# Reading a Binder Interface: A β-Mannanase Surface

The site treated here poses a mixed chemical problem. Greasy side chains lie beside an exposed strand whose backbone still wants hydrogen-bond partners, and polar, acidic loops border both. A binder has to satisfy all three at once.

The target is a mannan endo-1,4-beta-mannosidase from Bdelloidea, an enzyme that cuts mannan chains. Every structure and every outcome below is computed; nothing was measured in a laboratory.

Target sequence: MFVGTNFWYGANLGSNGTGGNRVRLVRELDHLHALGVNNLRVQAGSEGPDTEPWRIVPSMQPSPGMYNVDVLDGLDFLLYEMGKRQMRAVMCLNNFWQWSGGFAQYVAWANGTAITIPYPGSYEQFEVFSAQFYSLTEATELFDNHIRFLLARTNRYTNVPYTNDTTIIY

Starting minibinder, the first working design: MEIIETDDKVTYIFEFDDKEFTLVIDKKTQDATLSVEGKTFYITPLQSYEDGKYSSPSFTVDKDGKIELNEKDFEGVLLR

Computed backbone of the complex, before any changes:
Amino acid sequence: MFVGTNFWYGANLGSNGTGGNRVRLVRELDHLHALGVNNLRVQAGSEGPDTEPWRIVPSMQPSPGMYNVDVLDGLDFLLYEMGKRQMRAVMCLNNFWQWSGGFAQYVAWANGTAITIPYPGSYEQFEVFSAQFYSLTEATELFDNHIRFLLARTNRYTNVPYTNDTTIIY
Amino acid sequence: MEIIETDDKVTYIFEFDDKEFTLVIDKKTQDATLSVEGKTFYITPLQSYEDGKYSSPSFTVDKDGKIELNEKDFEGVLLR
């Protein structure tokens, strides 16, 4: 039986650094487990500087190819704790909306740092800006680099490669 | 600025905006770490190191101590 919910901030809670709270993470996972939840949608990417509005902070990838070690460790810890409870992680690598950075941030990086993401403009302006992702080769290559980087990880707490981890659903 | 080179690694210790940065480059894998204000960042090996100059999309640092940073990409680090 599939019982799922969103847990977008799990990697940030799992961080041993700024923004982390492992006691809260374990408590929330225990509560969800007791409710019979066996599937969580988790954010496996967040892009852009921490000062950008409407963002999960700290960012996992504040600039292209540069990764916050504490947030990465937090993702490892989250997956480890979920695995102990037979919970599956649906890995959300990116989304269209701005609170993880998302495709808008990849578009901004592809066009250079002088390009401003339209906030808090209309959702239409934001959608038009973000939709450029699908036609910008540099933006899609930056996103592909992120996917390859994550898939190449071995979980520090389980010593299991992400590509072999039965906790993870892609 | 200080540069420490061993057989395996090159380390740059430099200041920007009154903060001390430490960049460590693994010469074999070309991955790198950047540390500042108690935060550590892993930097993928798609960056370049040539003739004493480290270059990435977000910053460069050279053997003469010249530093160029994309301040927007570092705002979270510099504000913390």

On the target, M66, Y67 and N68 form the strand. V69, L72, W109 and F149 add greasy surface, while D50, S63 and N145 are polar. In the starting model, the binder's strand 5 runs alongside the target strand, and its helix 1 covers the nearby loops.

## Helix 1 and the loops beside it

Problem. A candidate carries four mutations: P57G and N70S in loops, F74Y and L79M on helix 1. Does it outrank the working design?

Solution. No, it ranks far worse, and the working design stands. There, N70 hydrogen-bonds to the target's T113, F74 packs on M66, L79 packs on T51, and P57 only grazes P64. For the candidate, the model finds no placement it trusts, so no new contacts can be read. Serine is shorter than asparagine and may not reach T113, but the four effects cannot be separated.

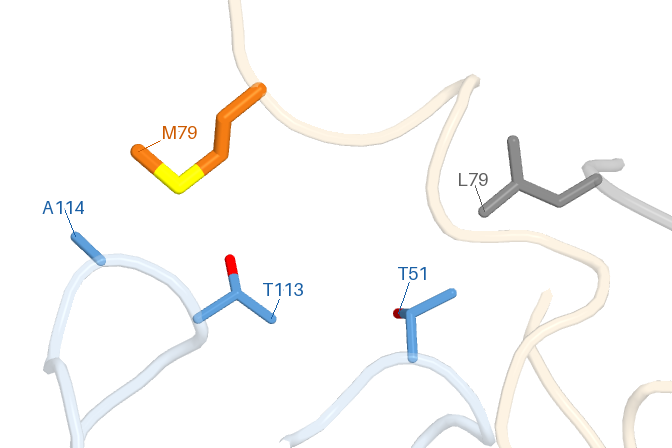
L79M, with the old side chain in gray, the new one in orange and target residues T51, T113 and A114 in blue, laid onto the earlier pose. The close-ups each come from a single predicted structure, whose polar contacts are dashed; the description keeps to bonds found in a majority of the models.

Problem. Next come I43H on strand 5 and K72F on helix 1. What becomes of predicted binding?

Solution. It is much weaker, and neither mutation is kept. K72 forms a salt bridge with the target's E52, while I43 lightly touches G65 and M66. The candidate's placement is too uncertain to show replacements. Phenylalanine has no charge to offer E52, a plausible part of the loss.

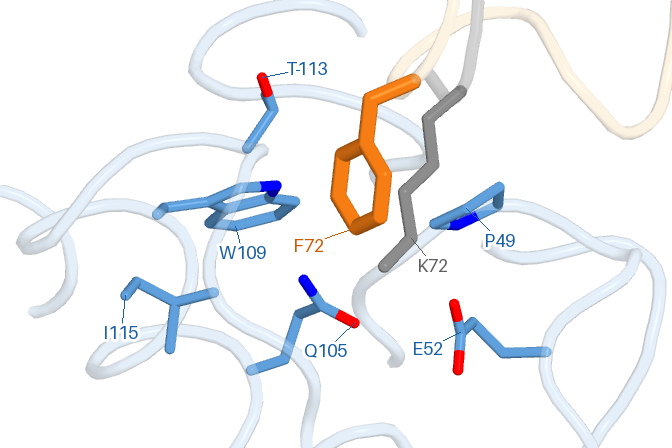
K72F laid onto the earlier pose, near target residues E52, W109 and T113.

Problem. Another candidate combines K39L on strand 5, L46W in a loop, Q47N on strand 6 and K72I on helix 1. Is it ahead or behind?

Solution. It comes out far behind in the prediction, so the working design is unchanged. K39, L46 and Q47 make only slight contacts, with D50, N145, and P64 and G65 respectively. K72 again has the most to lose, its salt bridge with E52, and uncharged isoleucine cannot form one. No reliable pose emerges to show more.

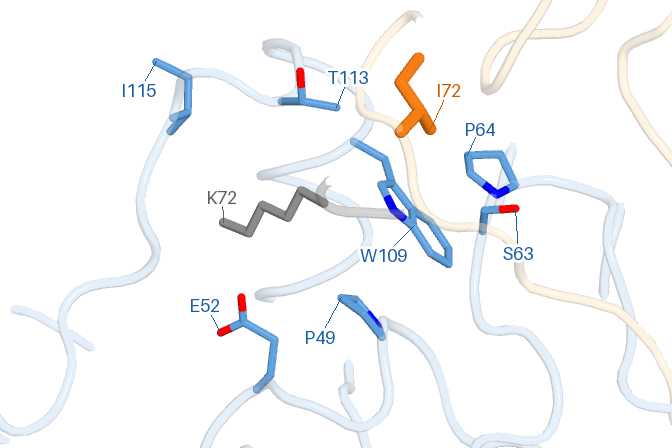
K72I laid onto the earlier pose, near target residues E52, P64 and W109.

## Strand 5 against the target strand

Problem. F41K on strand 5 arrives with L46Q and P57A in loops and F74L on helix 1. How does this candidate fare?

Solution. It is a far poorer predicted binder, and nothing carries forward. F41 packs on P62, M66, Y67 and N68, and F74 packs on M66; L46 and P57 merely brush the target. The new arrangement cannot be read with confidence. A charged lysine is probably a poor stand-in for an aromatic ring on this largely greasy patch.

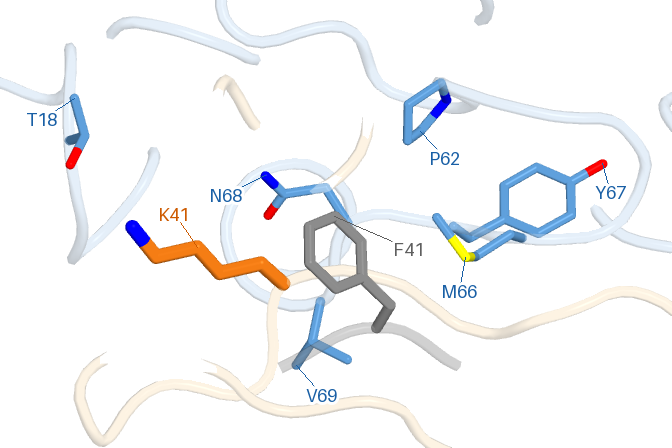
F41K laid onto the earlier pose, near target residues P62, M66, Y67 and N68.

Problem. Two mutations bring in charge: I43E on strand 5 and Q47R on strand 6. Does charge help here?

Solution. Not in this pairing: the candidate ranks far worse and is set aside. I43 lightly touches G65 and M66, and Q47 lightly touches P64 and G65. Glutamate's charge has little to gain from greasy M66, yet such small contacts do not fully explain so large a drop, and the model gives no dependable new pose.

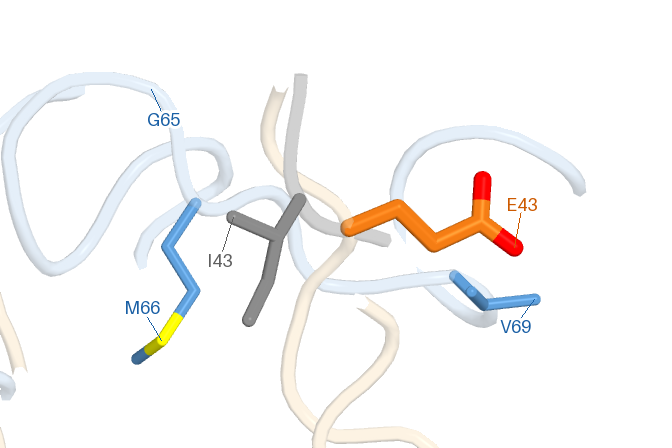
I43E laid onto the earlier pose, near target residues G65, M66 and V69.

Problem. F21I on strand 3 is paired with F41Y on strand 5, which keeps the ring and adds a hydroxyl. Where does the candidate land?

Solution. It is a poorer predicted binder, though by less than the candidates above, and the working design remains. F41 has its four packing partners, whereas F21 has no steady target contact, so any harm from F21I would have to be indirect. Without a trustworthy pose, the contacts cannot say which mutation is at fault.

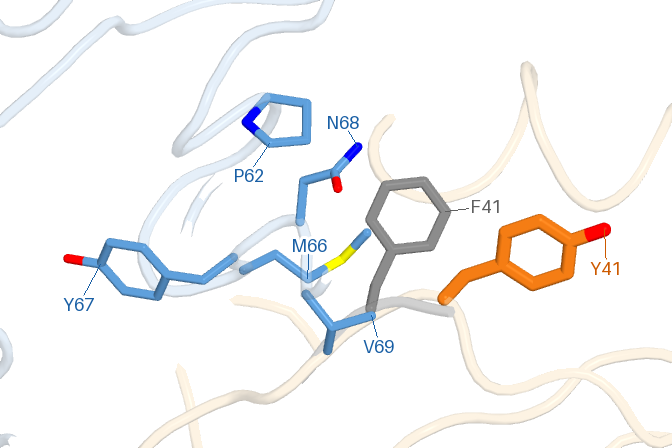
F41Y near target residues P62, M66, Y67 and N68.

## The helix 1 end near D50 and T51

Problem. E75N and L79N place two asparagines on helix 1, replacing one charged and one greasy side chain. Is predicted binding stronger or weaker?

Solution. It is far stronger, and both mutations join the working design. E75 and L79 had each packed on T51; now N75 has no steady contact and N79 just grazes D50 and T51. The gains lie elsewhere, as the pose shifts: L34 packs on M66, and Y42 packs on V69 and L72, while T44 loses its packing on G65. Removing E75's negative charge from beside an acidic loop may help, but the pair is not separated.

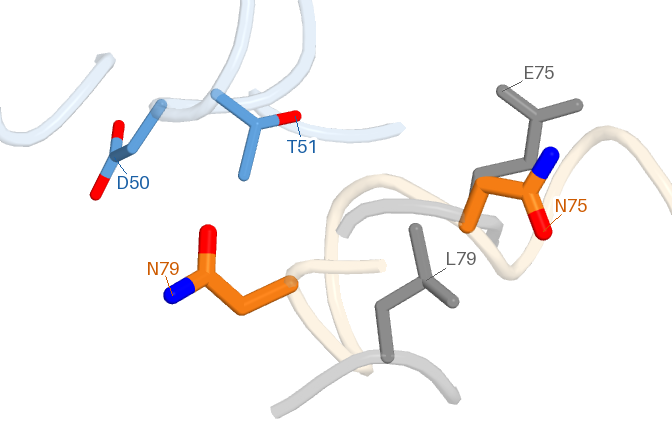
E75N and L79N near target residues D50 and T51, with the old binder laid onto the new pose.

## Around M66, from strand to helix

Problem. T40M on strand 5, T44S and S58F in loops, and F74Y on helix 1 are tried together. Does the working design give way?

Solution. It does not; the candidate ranks far worse. M40 still packs on V69, but S44 keeps only its hydrogen bond to G65's backbone, losing the strand-like pairing there, the packing on Y67 and F149, and the bond to N145. F58 packs on M66 yet gives up S58's hydrogen bond to P64's backbone, which its greasy side chain cannot make. Y74 loses M66. The pose shifts, and a new salt bridge from K39 to D70 does not compensate.

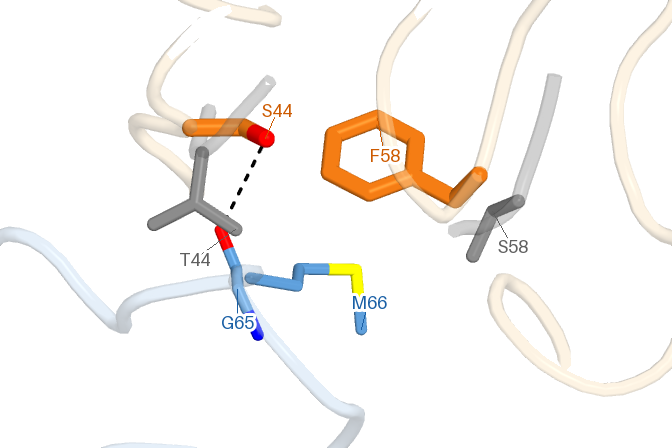
T44S and S58F near target residues G65 and M66, with the old binder laid onto the new pose.

Problem. F41Y returns, now with F59Y on strand 8 and K72Q and G76S on helix 1. Is this a better company for it?

Solution. The candidate comes out far behind, and none of the four is kept. Y41 holds all of F41's contacts, so the trouble appears to lie elsewhere. Q72 gains a hydrogen bond to T113's backbone, and S76 packs on P62 but loses its own backbone's bond to S63. Meanwhile Y59 loses M66, Y42 loses V69 and L72, and T44 loses its bond to N145. The added polar contacts seem not to repay the lost greasy ones.

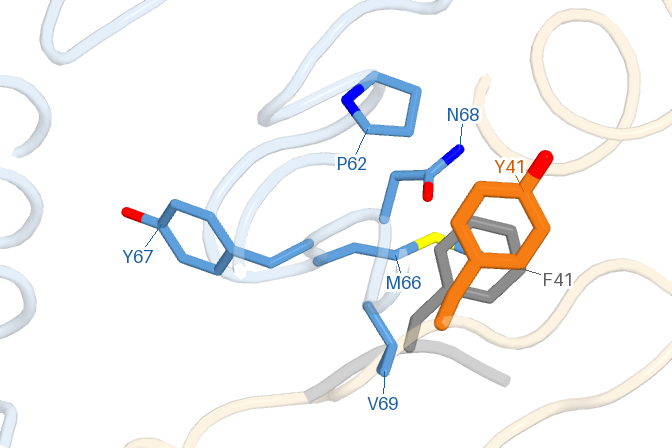
F41Y near target residues P62, M66, Y67 and N68.

Problem. T40V and Y42L on strand 5 join F59V on strand 8 and N79T on helix 1. What does swapping in smaller or greasier side chains do?

Solution. Predicted binding is much weaker, and the working design holds. Y42 pairs with Y67 through the backbone and packs on V69, L72 and F149; T40 packs on V69 and F59 on M66, while N79 makes only slight contact. The candidate's pose is unresolved. Leucine lacks an aromatic ring to set against F149, which may contribute.

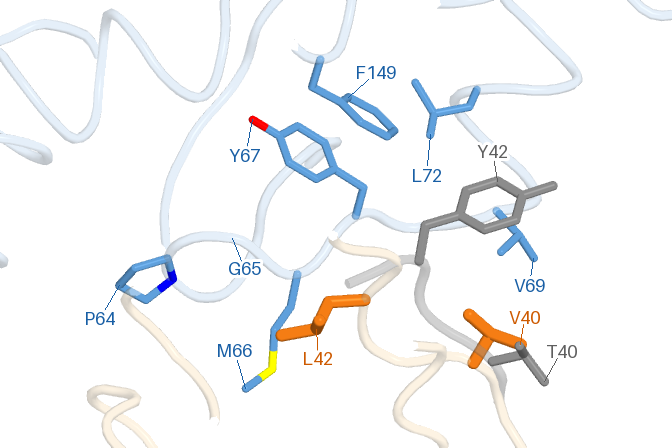
Y42L and T40V laid onto the earlier pose, near target residues Y67, V69, L72 and F149.

Problem. L34I on strand 4, F41W on strand 5, S58Q in a loop and D73W on helix 1 make up the next candidate. Can larger rings do better?

Solution. Not in this set, which is a far poorer predicted binder and is dropped. L34 packs on M66, F41 on its four partners, and S58 hydrogen-bonds to P64's backbone; D73 packs on P64 while its backbone bonds to S63. No firm pose shows what replaces them. Tryptophan's bulk may be too much at 41, at 73 or at both.

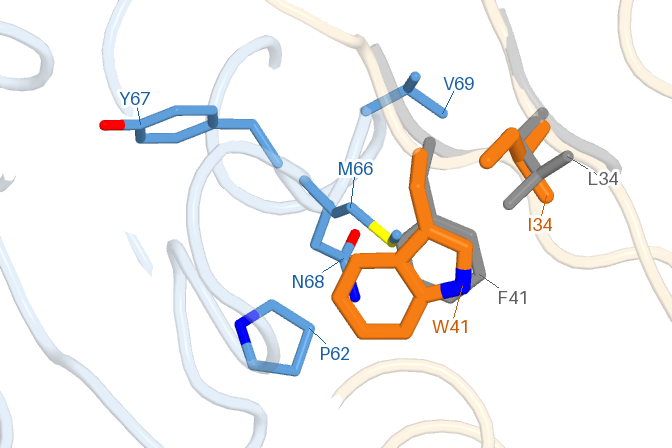
F41W and L34I laid onto the earlier pose, near target residues P62, M66, Y67 and N68.

## The polar rim

Problem. K39R and F41Y on strand 5 are combined with P45D and R80N in loops. Does the candidate overtake the working design?

Solution. Yes, it ranks better, by a plain margin, and all four mutations carry forward. Y41 keeps F41's contacts, and R39, like K39, has no steady one. D45 packs on N145, which P45 barely met. R80 only skimmed P49 and T51, whereas N80 hydrogen-bonds to D50, N68 and the backbone of S59, and packs on P62. Asparagine's compact polar side chain seems suited to this rim, though no mutation is tested alone.

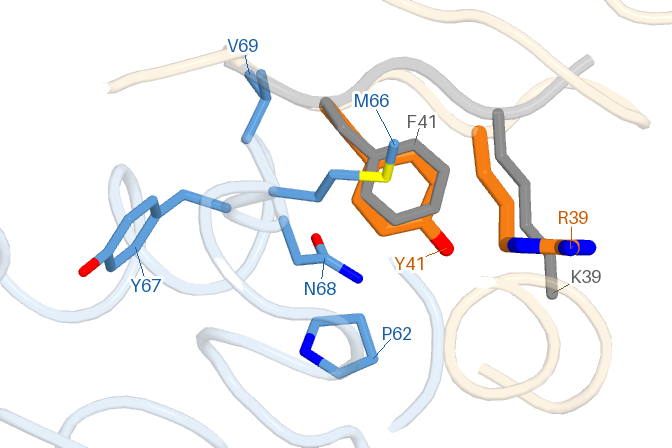
F41Y and K39R near target residues P62, M66, Y67 and N68.

Problem. S58F in a loop and F74L on helix 1 are now tried as a pair. Do they improve the packing?

Solution. The candidate ranks far worse, so S58 and F74 stay. S58 had bonded to P64's backbone and packed on M66; F74 had packed on M66, with its backbone bonded to S63. Neither replacement holds a steady contact. The pose shifts, and L34 loses M66 while Y42 loses V69 and L72. Phenylalanine cannot supply serine's hydrogen bond, a likely part of the cost.

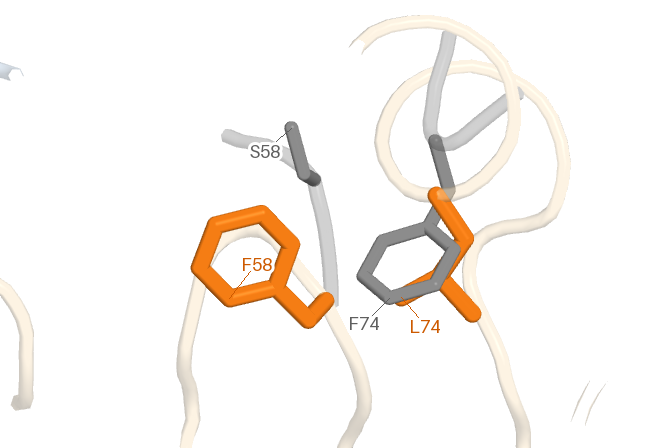
S58F and F74L, with the old binder laid onto the new pose; no target residue is close enough to be drawn.

## The tyrosine pair on strand 5

Problem. Neighbouring strand 5 positions change together: Y41L and Y42W. Does the working design lose its place?

Solution. It keeps it, since the candidate comes out far behind in the prediction. Y41 packs on P62, M66, Y67 and N68; Y42 packs on V69, L72 and F149 and pairs with Y67 through the backbone. The model cannot settle the new pose. Leucine's lack of a ring may cost contact at 41, but the two changes are not separated.

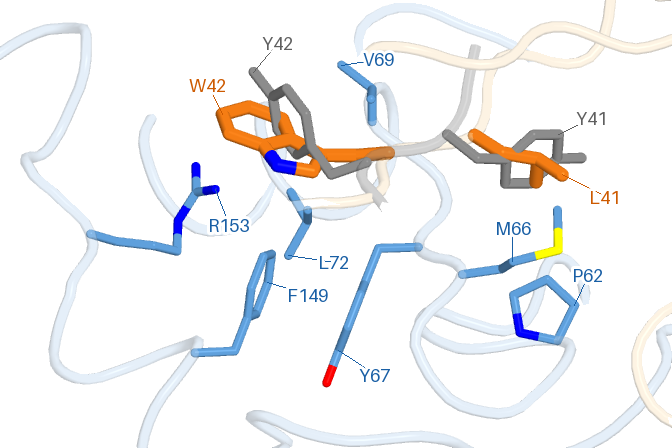
Y42W and Y41L near target residues M66, Y67, L72 and F149.

Problem. Y41I on strand 5 meets T44I in the following loop. Can greasy, branched side chains serve at both places?

Solution. The prediction says no: the candidate is a far poorer predicted binder and is not adopted. I41 loses Y41's packing and instead pairs its backbone with V69, taking over T40's role, while I43 takes over Y42's pairing with Y67. I44 packs on M66 but loses T44's contacts with G65, Y67, F149 and N145. Isoleucine has no hydroxyl to restore T44's side-chain hydrogen bonds.

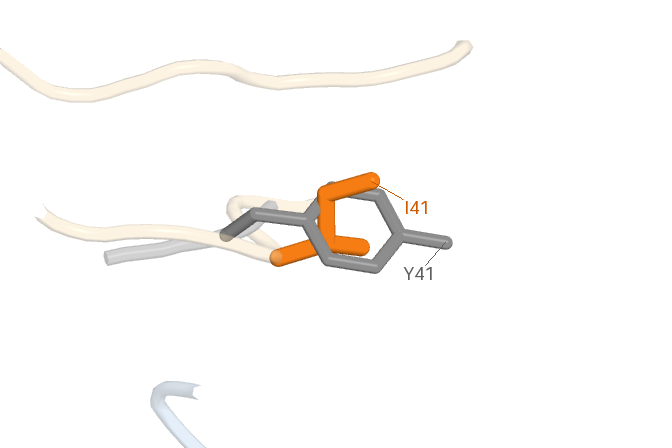
Y41I, with the old binder laid onto the new pose; no target residue is close enough to be drawn.

## The whole interface

The working design is now the overall best. It carries K39R, F41Y, P45D, E75N, L79N and R80N, and is a far better predicted binder than the starting design.

Final sequence: MEIIETDDKVTYIFEFDDKEFTLVIDKKTQDATLSVEGRTYYITDLQSYEDGKYSSPSFTVDKDGKIELNEKDFNGVLNN

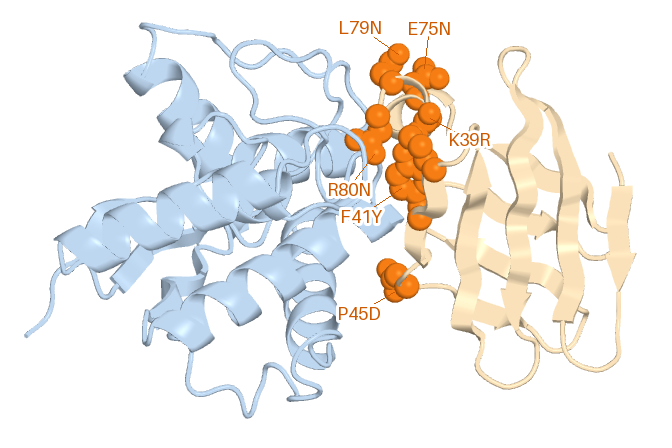
The whole final complex, with the target in pale blue, the binder in pale orange and the side chains that differ from the start as orange spheres.

## What this target wants from a binder

The predictions favor a strand 5 that pairs with the target strand through the backbones of T40, Y42 and T44. Position 41 wants an aromatic ring of moderate size: phenylalanine and tyrosine both pack well, while candidates with lysine, tryptophan, leucine or isoleucine all fall far behind. Tyrosine's own worth stays open, because its outcome varies with its companions. Y42 serves the greasy V69, L72 and F149, and neither leucine nor tryptophan replaces it successfully in the combinations tried.

Around M66, the predictions favor keeping L34, F59 and F74. Small hydroxyl side chains suit T44 and S58, though serine at 44 also appears in a losing set. On the rim, asparagine at 80 has the clearest polar contacts, and asparagines at 75 and 79 accompany the largest gain. K72 is best left alone: every set replacing it falls far behind, even though its early salt bridge with E52 is absent from the final model.

What to avoid is charge at 41 or 43, bulk at 58, and trading greasy contacts for scattered polar ones. Since most mutations were tested in company, these remain leanings, not rules.